An asparagine near the end of a helix stands out in a binding site otherwise rich in alanine, offering an amide that can both give and accept hydrogen bonds. It belongs to our target, a heavy-metal-associated domain-containing protein from Actinomycetes, and the binder is a nanobody of 121 residues. All structures and binding outcomes here come from computation, and none has been checked by experiment.

Target sequence: MNEVSYKVSGMSCAHCADAITRSLNALPGIDAVAVDIATGTVRVSGSGSAEDIRAAVAEAGYEVVHA

Starting nanobody: QVQLQESGGGLEQPGGSLRLSCATSGVISDDWNFGWYRQAPGKQRELVATFLSDGRTNYADFVEGRFTISRDNAKNTVYLQMNGLRPEDTAVYYCHALRFDARRLTLLSYWGQGTQVTVSS

Modelled complex:
Amino acid sequence: MNEVSYKVSGMSCAHCADAITRSLNALPGIDAVAVDIATGTVRVSGSGSAEDIRAAVAEAGYEVVHA
Amino acid sequence: QVQLQESGGGLEQPGGSLRLSCATSGVISDDWNFGWYRQAPGKQRELVATFLSDGRTNYADFVEGRFTISRDNAKNTVYLQMNGLRPEDTAVYYCHALRFDARRLTLLSYWGQGTQVTVSS
Repeated sequence: MNEVSYKVSGMSCAHCADAITRSLNALPGIDAVAVDIATGTVRVSGSGSAEDIRAAVAEAGYEVVHA
Repeated sequence: QVQLQESGGGLEQPGGSLRLSCATSGVISDDWNFGWYRQAPGKQRELVATFLSDGRTNYADFVEGRFTISRDNAKNTVYLQMNGLRPEDTAVYYCHALRFDARRLTLLSYWGQGTQVTVSS
């Protein structure tokens, strides 16, 4: 319930991961973010909804491609 | 896995001092960046201070030299010394830890649960 993984397209560098992390951290209820650049995976812990998380990733310039 | 626990908040008079502590569940290494943020009721969470992995510190303009962030690696603890407290400093204060592992290409971001600071008027 508290940790959900998202596959994110277009994330290929540390700057990309930082942008996504900053956007996610602006959401209420985020406890932890782990971004694995090699696999393009973002793990999020907390009470954030998938809709809000997907929107935050899009706001950073990237796209959630799996849930 | 890293867990952060803030402590040291409380009620103070204007002009008073508090020292906030952020205990980590692991060893603080050179790769970690730390920050203190605060959130007052009805406001967005805002940056107060950072302690970067290269030793640089940054402070929000509203700090005006009154707060100092520091770190004690032997105790796995990050501090925020708060002097000259004002009623507008009333907020929940959160510890934040950020690490980038270049070899594993992994960025990790963790938040504590917060500690309340209240400055009476």

Numbering runs sequentially along each chain and follows no antibody scheme. In the starting model, the nanobody's CDR3 loop lies along a target strand as though extending the sheet. Binder residues Leu105, Leu107, Ser109 and the framework residue Trp111 make backbone hydrogen bonds to target Ile37, Val35, Val33 and Asp31, respectively. Ser109 and Trp111 also hydrogen-bond to that asparagine, Asn25.

Side chains alternate along a strand, so binder positions 107 and 109 face the target's helix, while 106, 108 and 110 lie beside its strand. Each variant is built on the best design so far and compared with it.

We begin with Leu108Asp, in CDR3, where the binder's leucine rests on target Ala34. Carrying this swap, the nanobody is predicted to bind far worse than the starting design. No reliable bound arrangement emerges. An alanine methyl offers nothing to a carboxylate, so the likely cost is losing a nonpolar contact and putting a charge in its place.

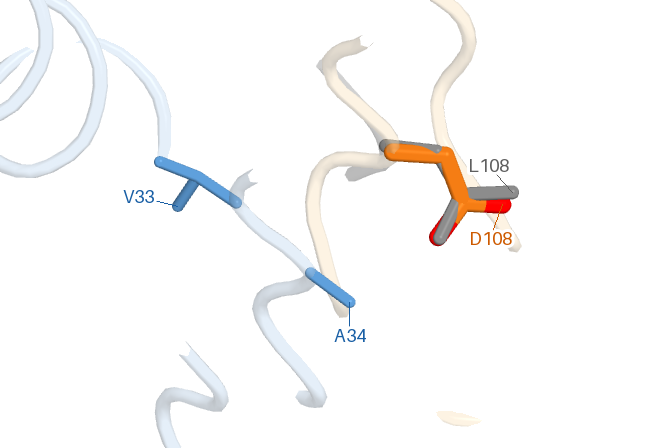
Leu108Asp is overlaid on the earlier pose near target Val33 and Ala34, with the old side chain gray, the new one orange and target residues blue. Here and below, any dashes link polar atoms that lie close in one sampled model; the description keeps to bonds found in a majority of the models.

Two positions along, Tyr110Asn replaces a binder ring that lies against target Ala32. This variant is predicted to lower affinity sharply, and the model cannot place it with confidence. Asparagine is shorter and more polar, and probably cannot cover the alanine as a broad ring does.

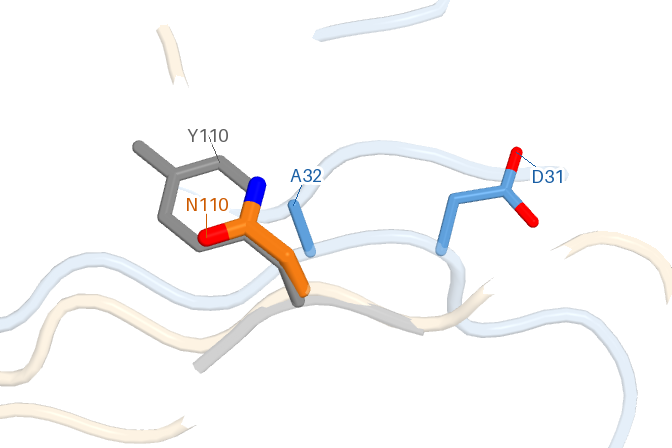
Tyr110Asn is overlaid on the earlier pose beside target Asp31 and Ala32.

Leu98Phe enlarges a CDR3 residue that has no consistent contact with the target. Set against the starting design, the computed result is far worse, with no trustworthy pose. Contacts do not explain this, though the larger ring might disturb the shape of the loop.

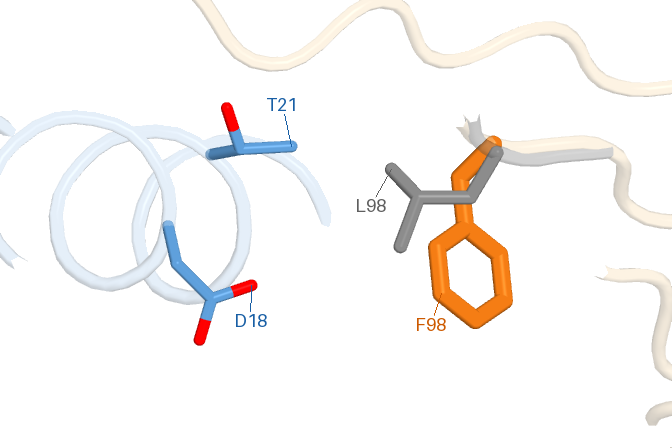
Leu98Phe is superimposed on the earlier pose, with target Asp18 and Thr21.

Next comes Phe100Asn/Ser109Thr. The binder's Phe100 packs against target Ala14 and Ile37, while Ser109 hydrogen-bonds to Asn25 and pairs its backbone with Val33. When these swaps are introduced, predicted binding declines steeply, and the complex becomes uncertain. Losing the ring could uncover a nonpolar patch, or threonine's extra methyl could crowd the hydrogen bond to Asn25. We cannot separate the two.

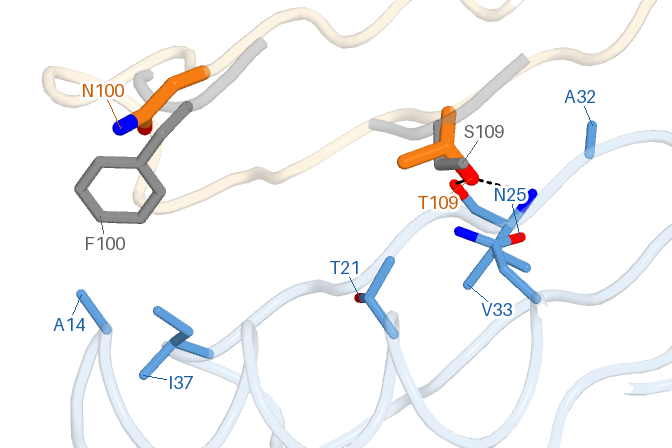
Phe100Asn/Ser109Thr is shown among target Ala14, Thr21, Asn25, Ala32, Val33 and Ile37.

Thr106Lys alters a CDR3 residue that only grazes target Val35 and Asp36. With lysine here, the binder is expected to bind far worse, and no dependable pose is found. We might imagine a salt bridge to Asp36, but exposed salt bridges often gain little, and a flexible lysine may hold the strand less well than a residue branched at its beta carbon.

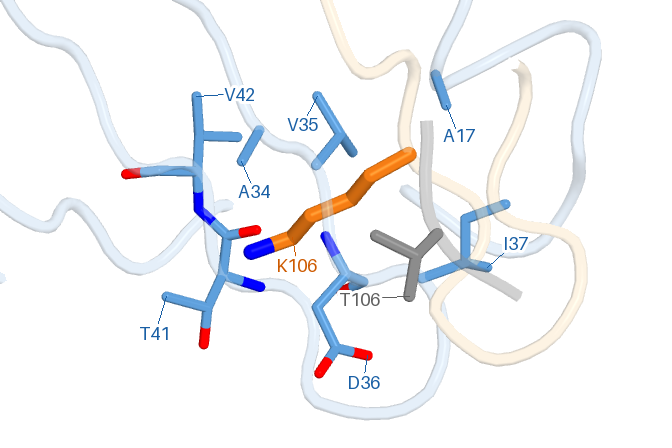
Thr106Lys is overlaid on the earlier pose near target Ala17, Ala34 to Ile37, Thr41 and Val42.

Thr106Ile replaces the same threonine, with its light touch on target Val35 and Asp36. The prediction marks this variant as strongly affinity-enhancing, and it becomes the best design so far. Isoleucine now packs against Asp36. It keeps the beta branch that favors an extended backbone and adds hydrocarbon, which probably rests on the nonpolar part of the aspartate. Notice that a charged residue can also serve as a packing surface.

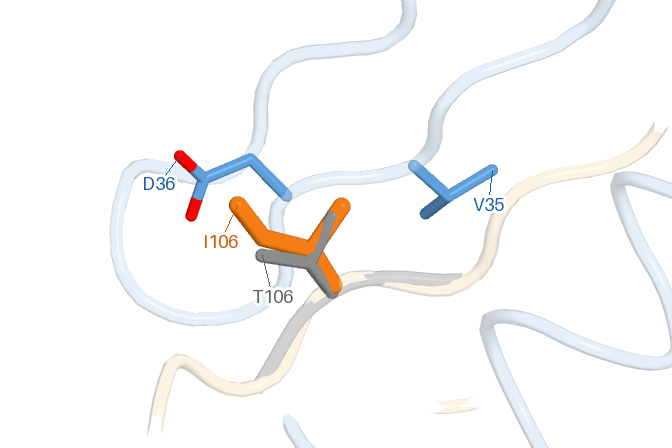
Thr106Ile is shown beside target Val35 and Asp36.

With Ile106 in place, consider Leu105Val. The binder's leucine both packs against target Ile37 and shares a backbone hydrogen bond with it. Relative to the best design so far, the modelled outcome is far worse, and the pose is no longer secure. Valine is still hydrophobic, but may be too short to reach Ile37 well.

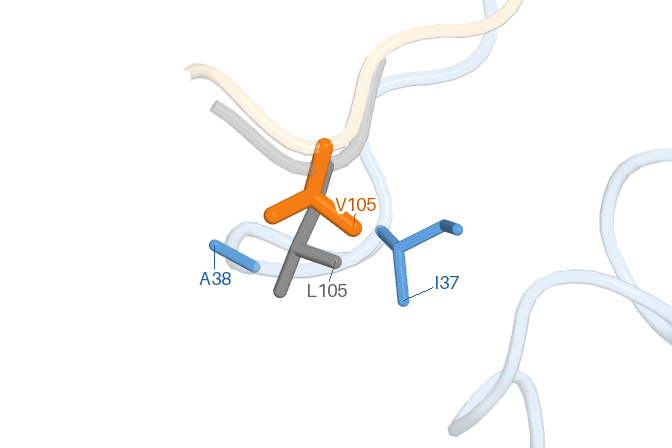
Leu105Val is shown with target Ile37 and Ala38.

Leu107Phe/Leu108Phe changes both sides of the binder's strand. Leu107 sits against target Ala17, Asp18 and Thr21 and pairs with the Val35 backbone, while Leu108 covers Ala34. Once both rings are introduced, predicted binding falls a long way. Phe107 keeps the backbone bond and touches Ala14, Ala17 and Asp18, but no longer Thr21, and Phe108 stays on Ala34. The shift at 107 suggests an awkward fit against the helix, although this pair alone cannot establish that.

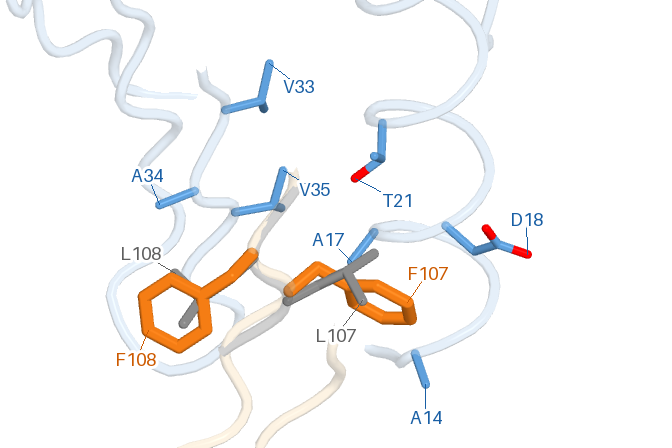
Leu107Phe/Leu108Phe is shown with target Ala14, Ala17, Asp18, Thr21 and Val33 to Val35.

Thr57Arg/Leu108Phe combines a swap in CDR2, where the threonine has no lasting target contact, with a swap of the leucine on target Ala34. Carrying both, the binder is predicted to bind better, and both are kept. Arg57 makes no steady contact either, Phe108 packs on Ala34, and the binder's Ile106 now reaches Ala34 too. A ring may cover this small residue well, but the gain belongs to the pair. Since Phe108 is acceptable here, Phe107 becomes the likelier cause of the previous loss.

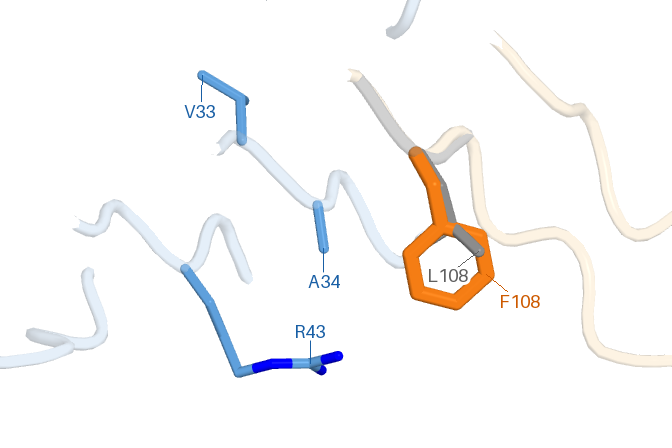
Leu108Phe is shown near target Val33, Ala34 and Arg43.

Now take Leu105Lys. In the current model, the binder's leucine holds target Ile37 through its backbone hydrogen bond. The variant is computed to be affinity-lowering. Lysine keeps that bond, so the contacts give no direct explanation. Its long hydrocarbon stem may partly stand in for leucine, while its charged tip is less suited to the surroundings of Ile37.

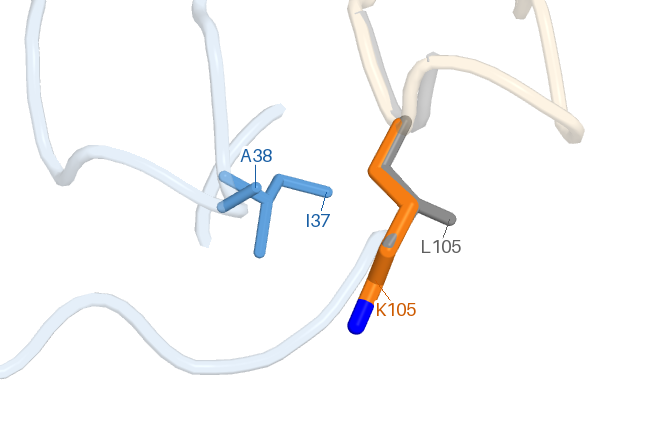
Leu105Lys is shown beside target Ile37 and Ala38.

Ser29Leu lies in CDR1, where the serine makes no regular contact with the target. Compared with the best design so far, the predicted result is better, and the swap is carried forward. Leucine makes no regular contact either, and the binder's Ile106 loses its touch on target Ala34. Nothing in these contacts accounts for the gain, so any effect is presumably indirect.

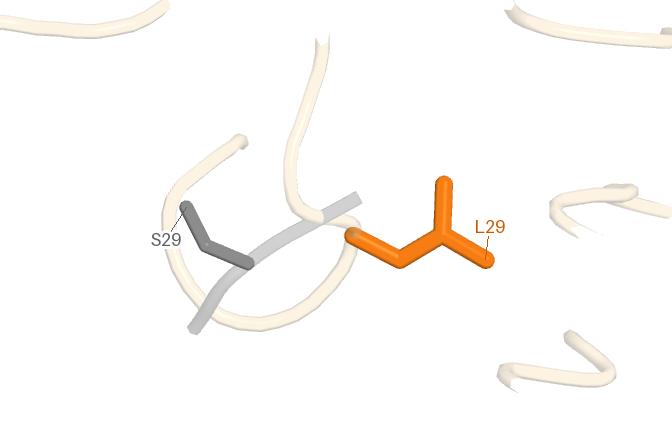
Ser29Leu is shown with no target residue near enough to be drawn.

Ile106Thr puts the original threonine back in place of the isoleucine packed against target Asp36. When it is introduced, modelled binding drops sharply. Yet threonine touches Ala34, Val35 and Asp36, and the binder's Leu107 regains a contact with Thr21 that had lapsed along the way. Touching more residues need not make a better interface. The reversal supports the inference that isoleucine's nonpolar bulk is what this position needs.

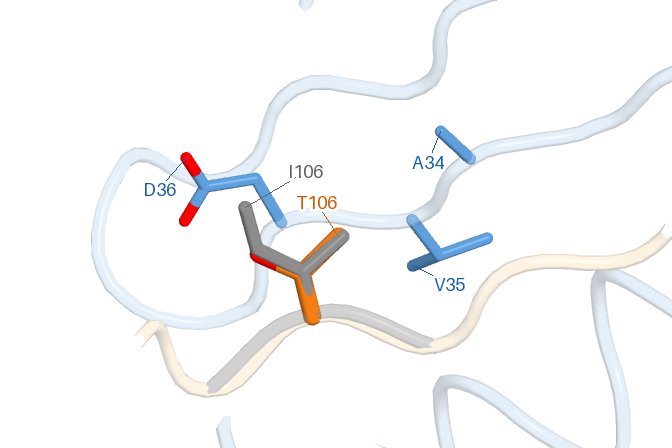
Ile106Thr is shown against target Ala34, Val35 and Asp36.

Ile106Val/Leu107Phe shortens the binder residue on target Asp36 and enlarges the one that packs on Ala17 and Asp18 and pairs with Val35. With these swaps, the binder is expected to bind much worse. Val106 still meets Asp36, while Phe107 keeps leucine's contacts and again extends to Ala14. Both variants containing Phe107 have fared poorly, which suggests the ring is too large, but valine's missing carbon may contribute.

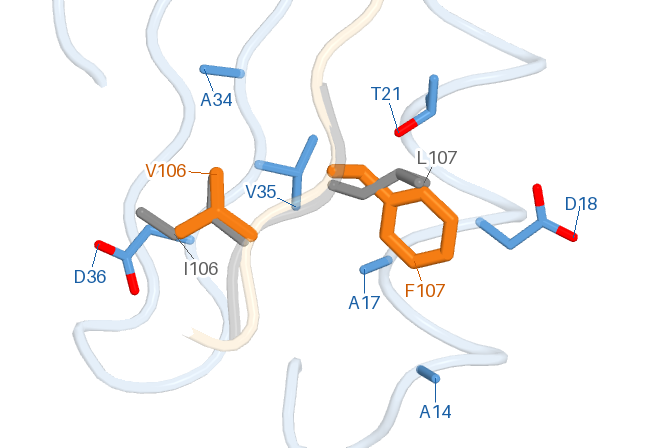
Ile106Val/Leu107Phe is shown with target Ala14, Ala17, Asp18, Thr21 and Ala34 to Asp36.

Leu105Asn/Leu107Ile replaces two binder leucines, one packed on and backbone-bonded to target Ile37, the other lying on Ala17 and Asp18 and bonded to Val35. This variant is predicted to weaken affinity greatly, and it yields no convincing complex. Asparagine brings a polar amide to a hydrophobic neighbor, and isoleucine moves the branch closer to the backbone. Either could be responsible.

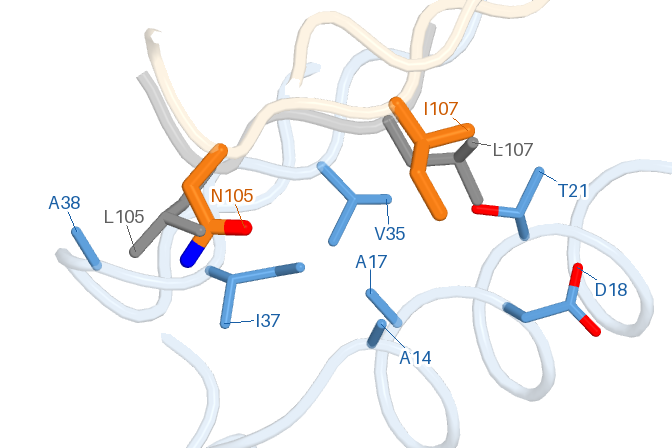
Leu105Asn/Leu107Ile is shown among target Ala14, Ala17, Asp18, Thr21, Val35, Ile37 and Ala38.

Leu107Val/Ser109Asn also alters the helix-facing side. Binder Leu107 contacts target Ala17, Asp18 and the Val35 backbone, and Ser109 bonds to Asn25 and the Val33 backbone. Next to the best design so far, the computed outcome is far worse, with the binder's placement unresolved. Valine may fall short of the helix, and asparagine may be too long for the serine's hydrogen bond, but neither is tested alone.

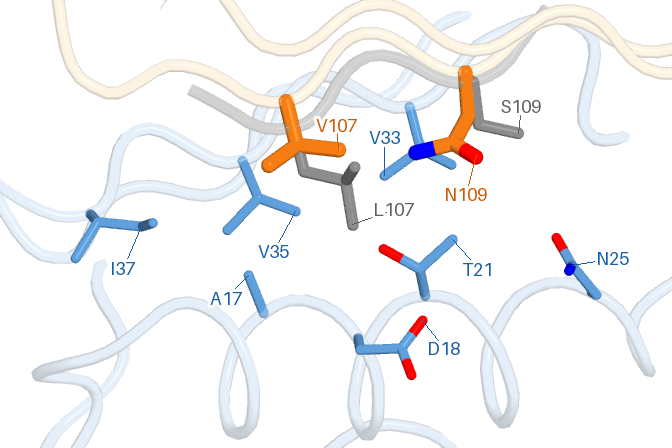
Leu107Val/Ser109Asn is shown with target Ala17, Asp18, Thr21, Asn25, Val33, Val35 and Ile37.

Phe100Tyr adds a hydroxyl to the binder ring resting on target Ala14 and Ile37. When it is introduced, predicted binding holds about steady, and phenylalanine is retained. Tyrosine packs on the same two residues, so the ring seems to do the work and the hydroxyl to matter little.

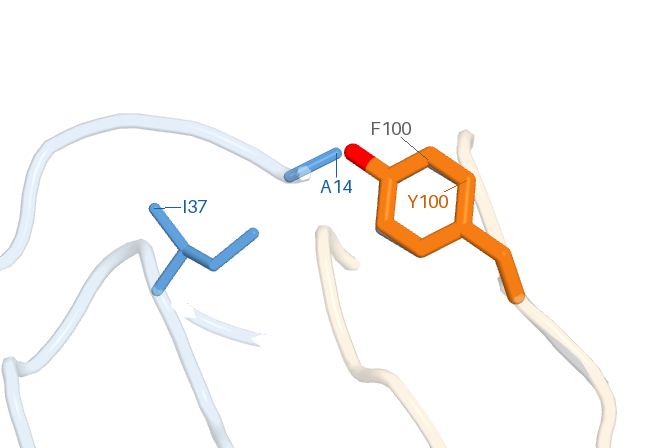
Phe100Tyr is shown against target Ala14 and Ile37.

Ile106Trp puts the largest side chain where the binder's isoleucine meets target Asp36. Carrying it, the nanobody is predicted to bind far worse. Tryptophan still packs on Asp36, and binder Leu107 picks up Thr21, so no lost contact explains the result. Taken with lysine and threonine, it suggests that this position wants a nonpolar residue of moderate size, probably with a beta branch.

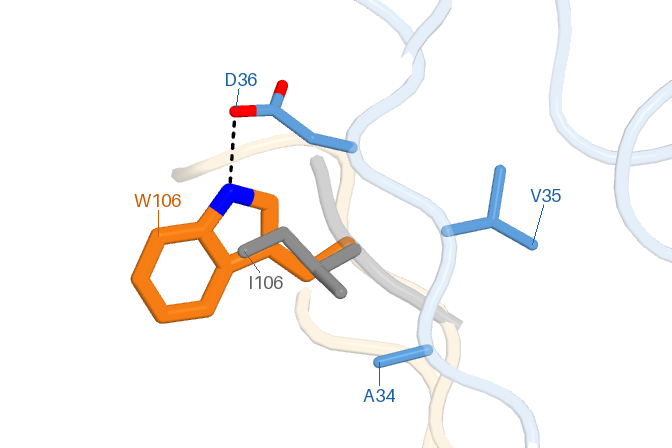
Ile106Trp is shown beside target Ala34, Val35 and Asp36.

The best design overall is therefore Ser29Leu/Thr57Arg/Thr106Ile/Leu108Phe, which is predicted to bind far better than the start and has a confidently modelled interface. It preserves the backbone pairing and both original hydrogen bonds to target Asn25, and the binder's framework Arg45 also bonds to the Asn25 backbone.

Final nanobody: QVQLQESGGGLEQPGGSLRLSCATSGVILDDWNFGWYRQAPGKQRELVATFLSDGRRNYADFVEGRFTISRDNAKNTVYLQMNGLRPEDTAVYYCHALRFDARRLILFSYWGQGTQVTVSS

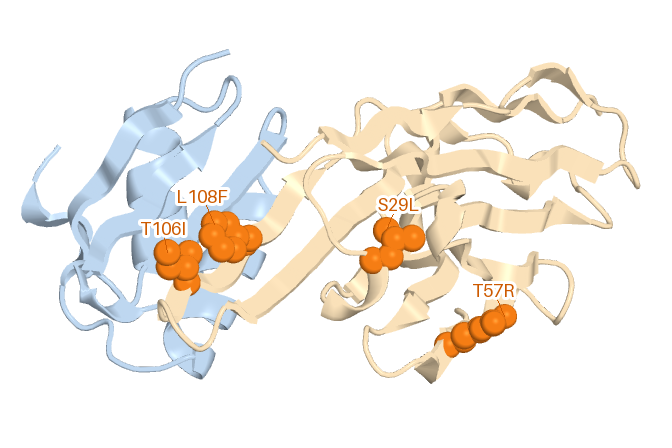
The final complex is shown with the target pale blue, the binder pale orange and the side chains that differ from the start as orange spheres.

What does this target want? The predictions favor a binder strand, from position 105 to 111, paired with the target backbone from Ile37 to Asp31. The clearest preference is isoleucine at 106, against target Asp36. They also favor leucine at 105 beside Ile37, leucine or phenylalanine at 108 over Ala34, tyrosine at 110 over Ala32, and phenylalanine or tyrosine at 100 on Ala14 and Ile37.

On the helix side, the models favor keeping Leu107 against target Ala17 and Asp18, and Ser109 and Trp111 at Asn25. The evidence is thinner here, because 107 and 109 are changed only in pairs and 111 is never varied. Away from the interface, they favor Leu29 and retain Arg57, without a structural explanation.

The predictions argue against charge at binder positions 105, 106 and 108, small polar residues at 106 and 110, shortening 105, and large rings at 98, 106 and probably 107. Above all, they favor nonpolar side chains of closely matched size along an intact run of backbone hydrogen bonds.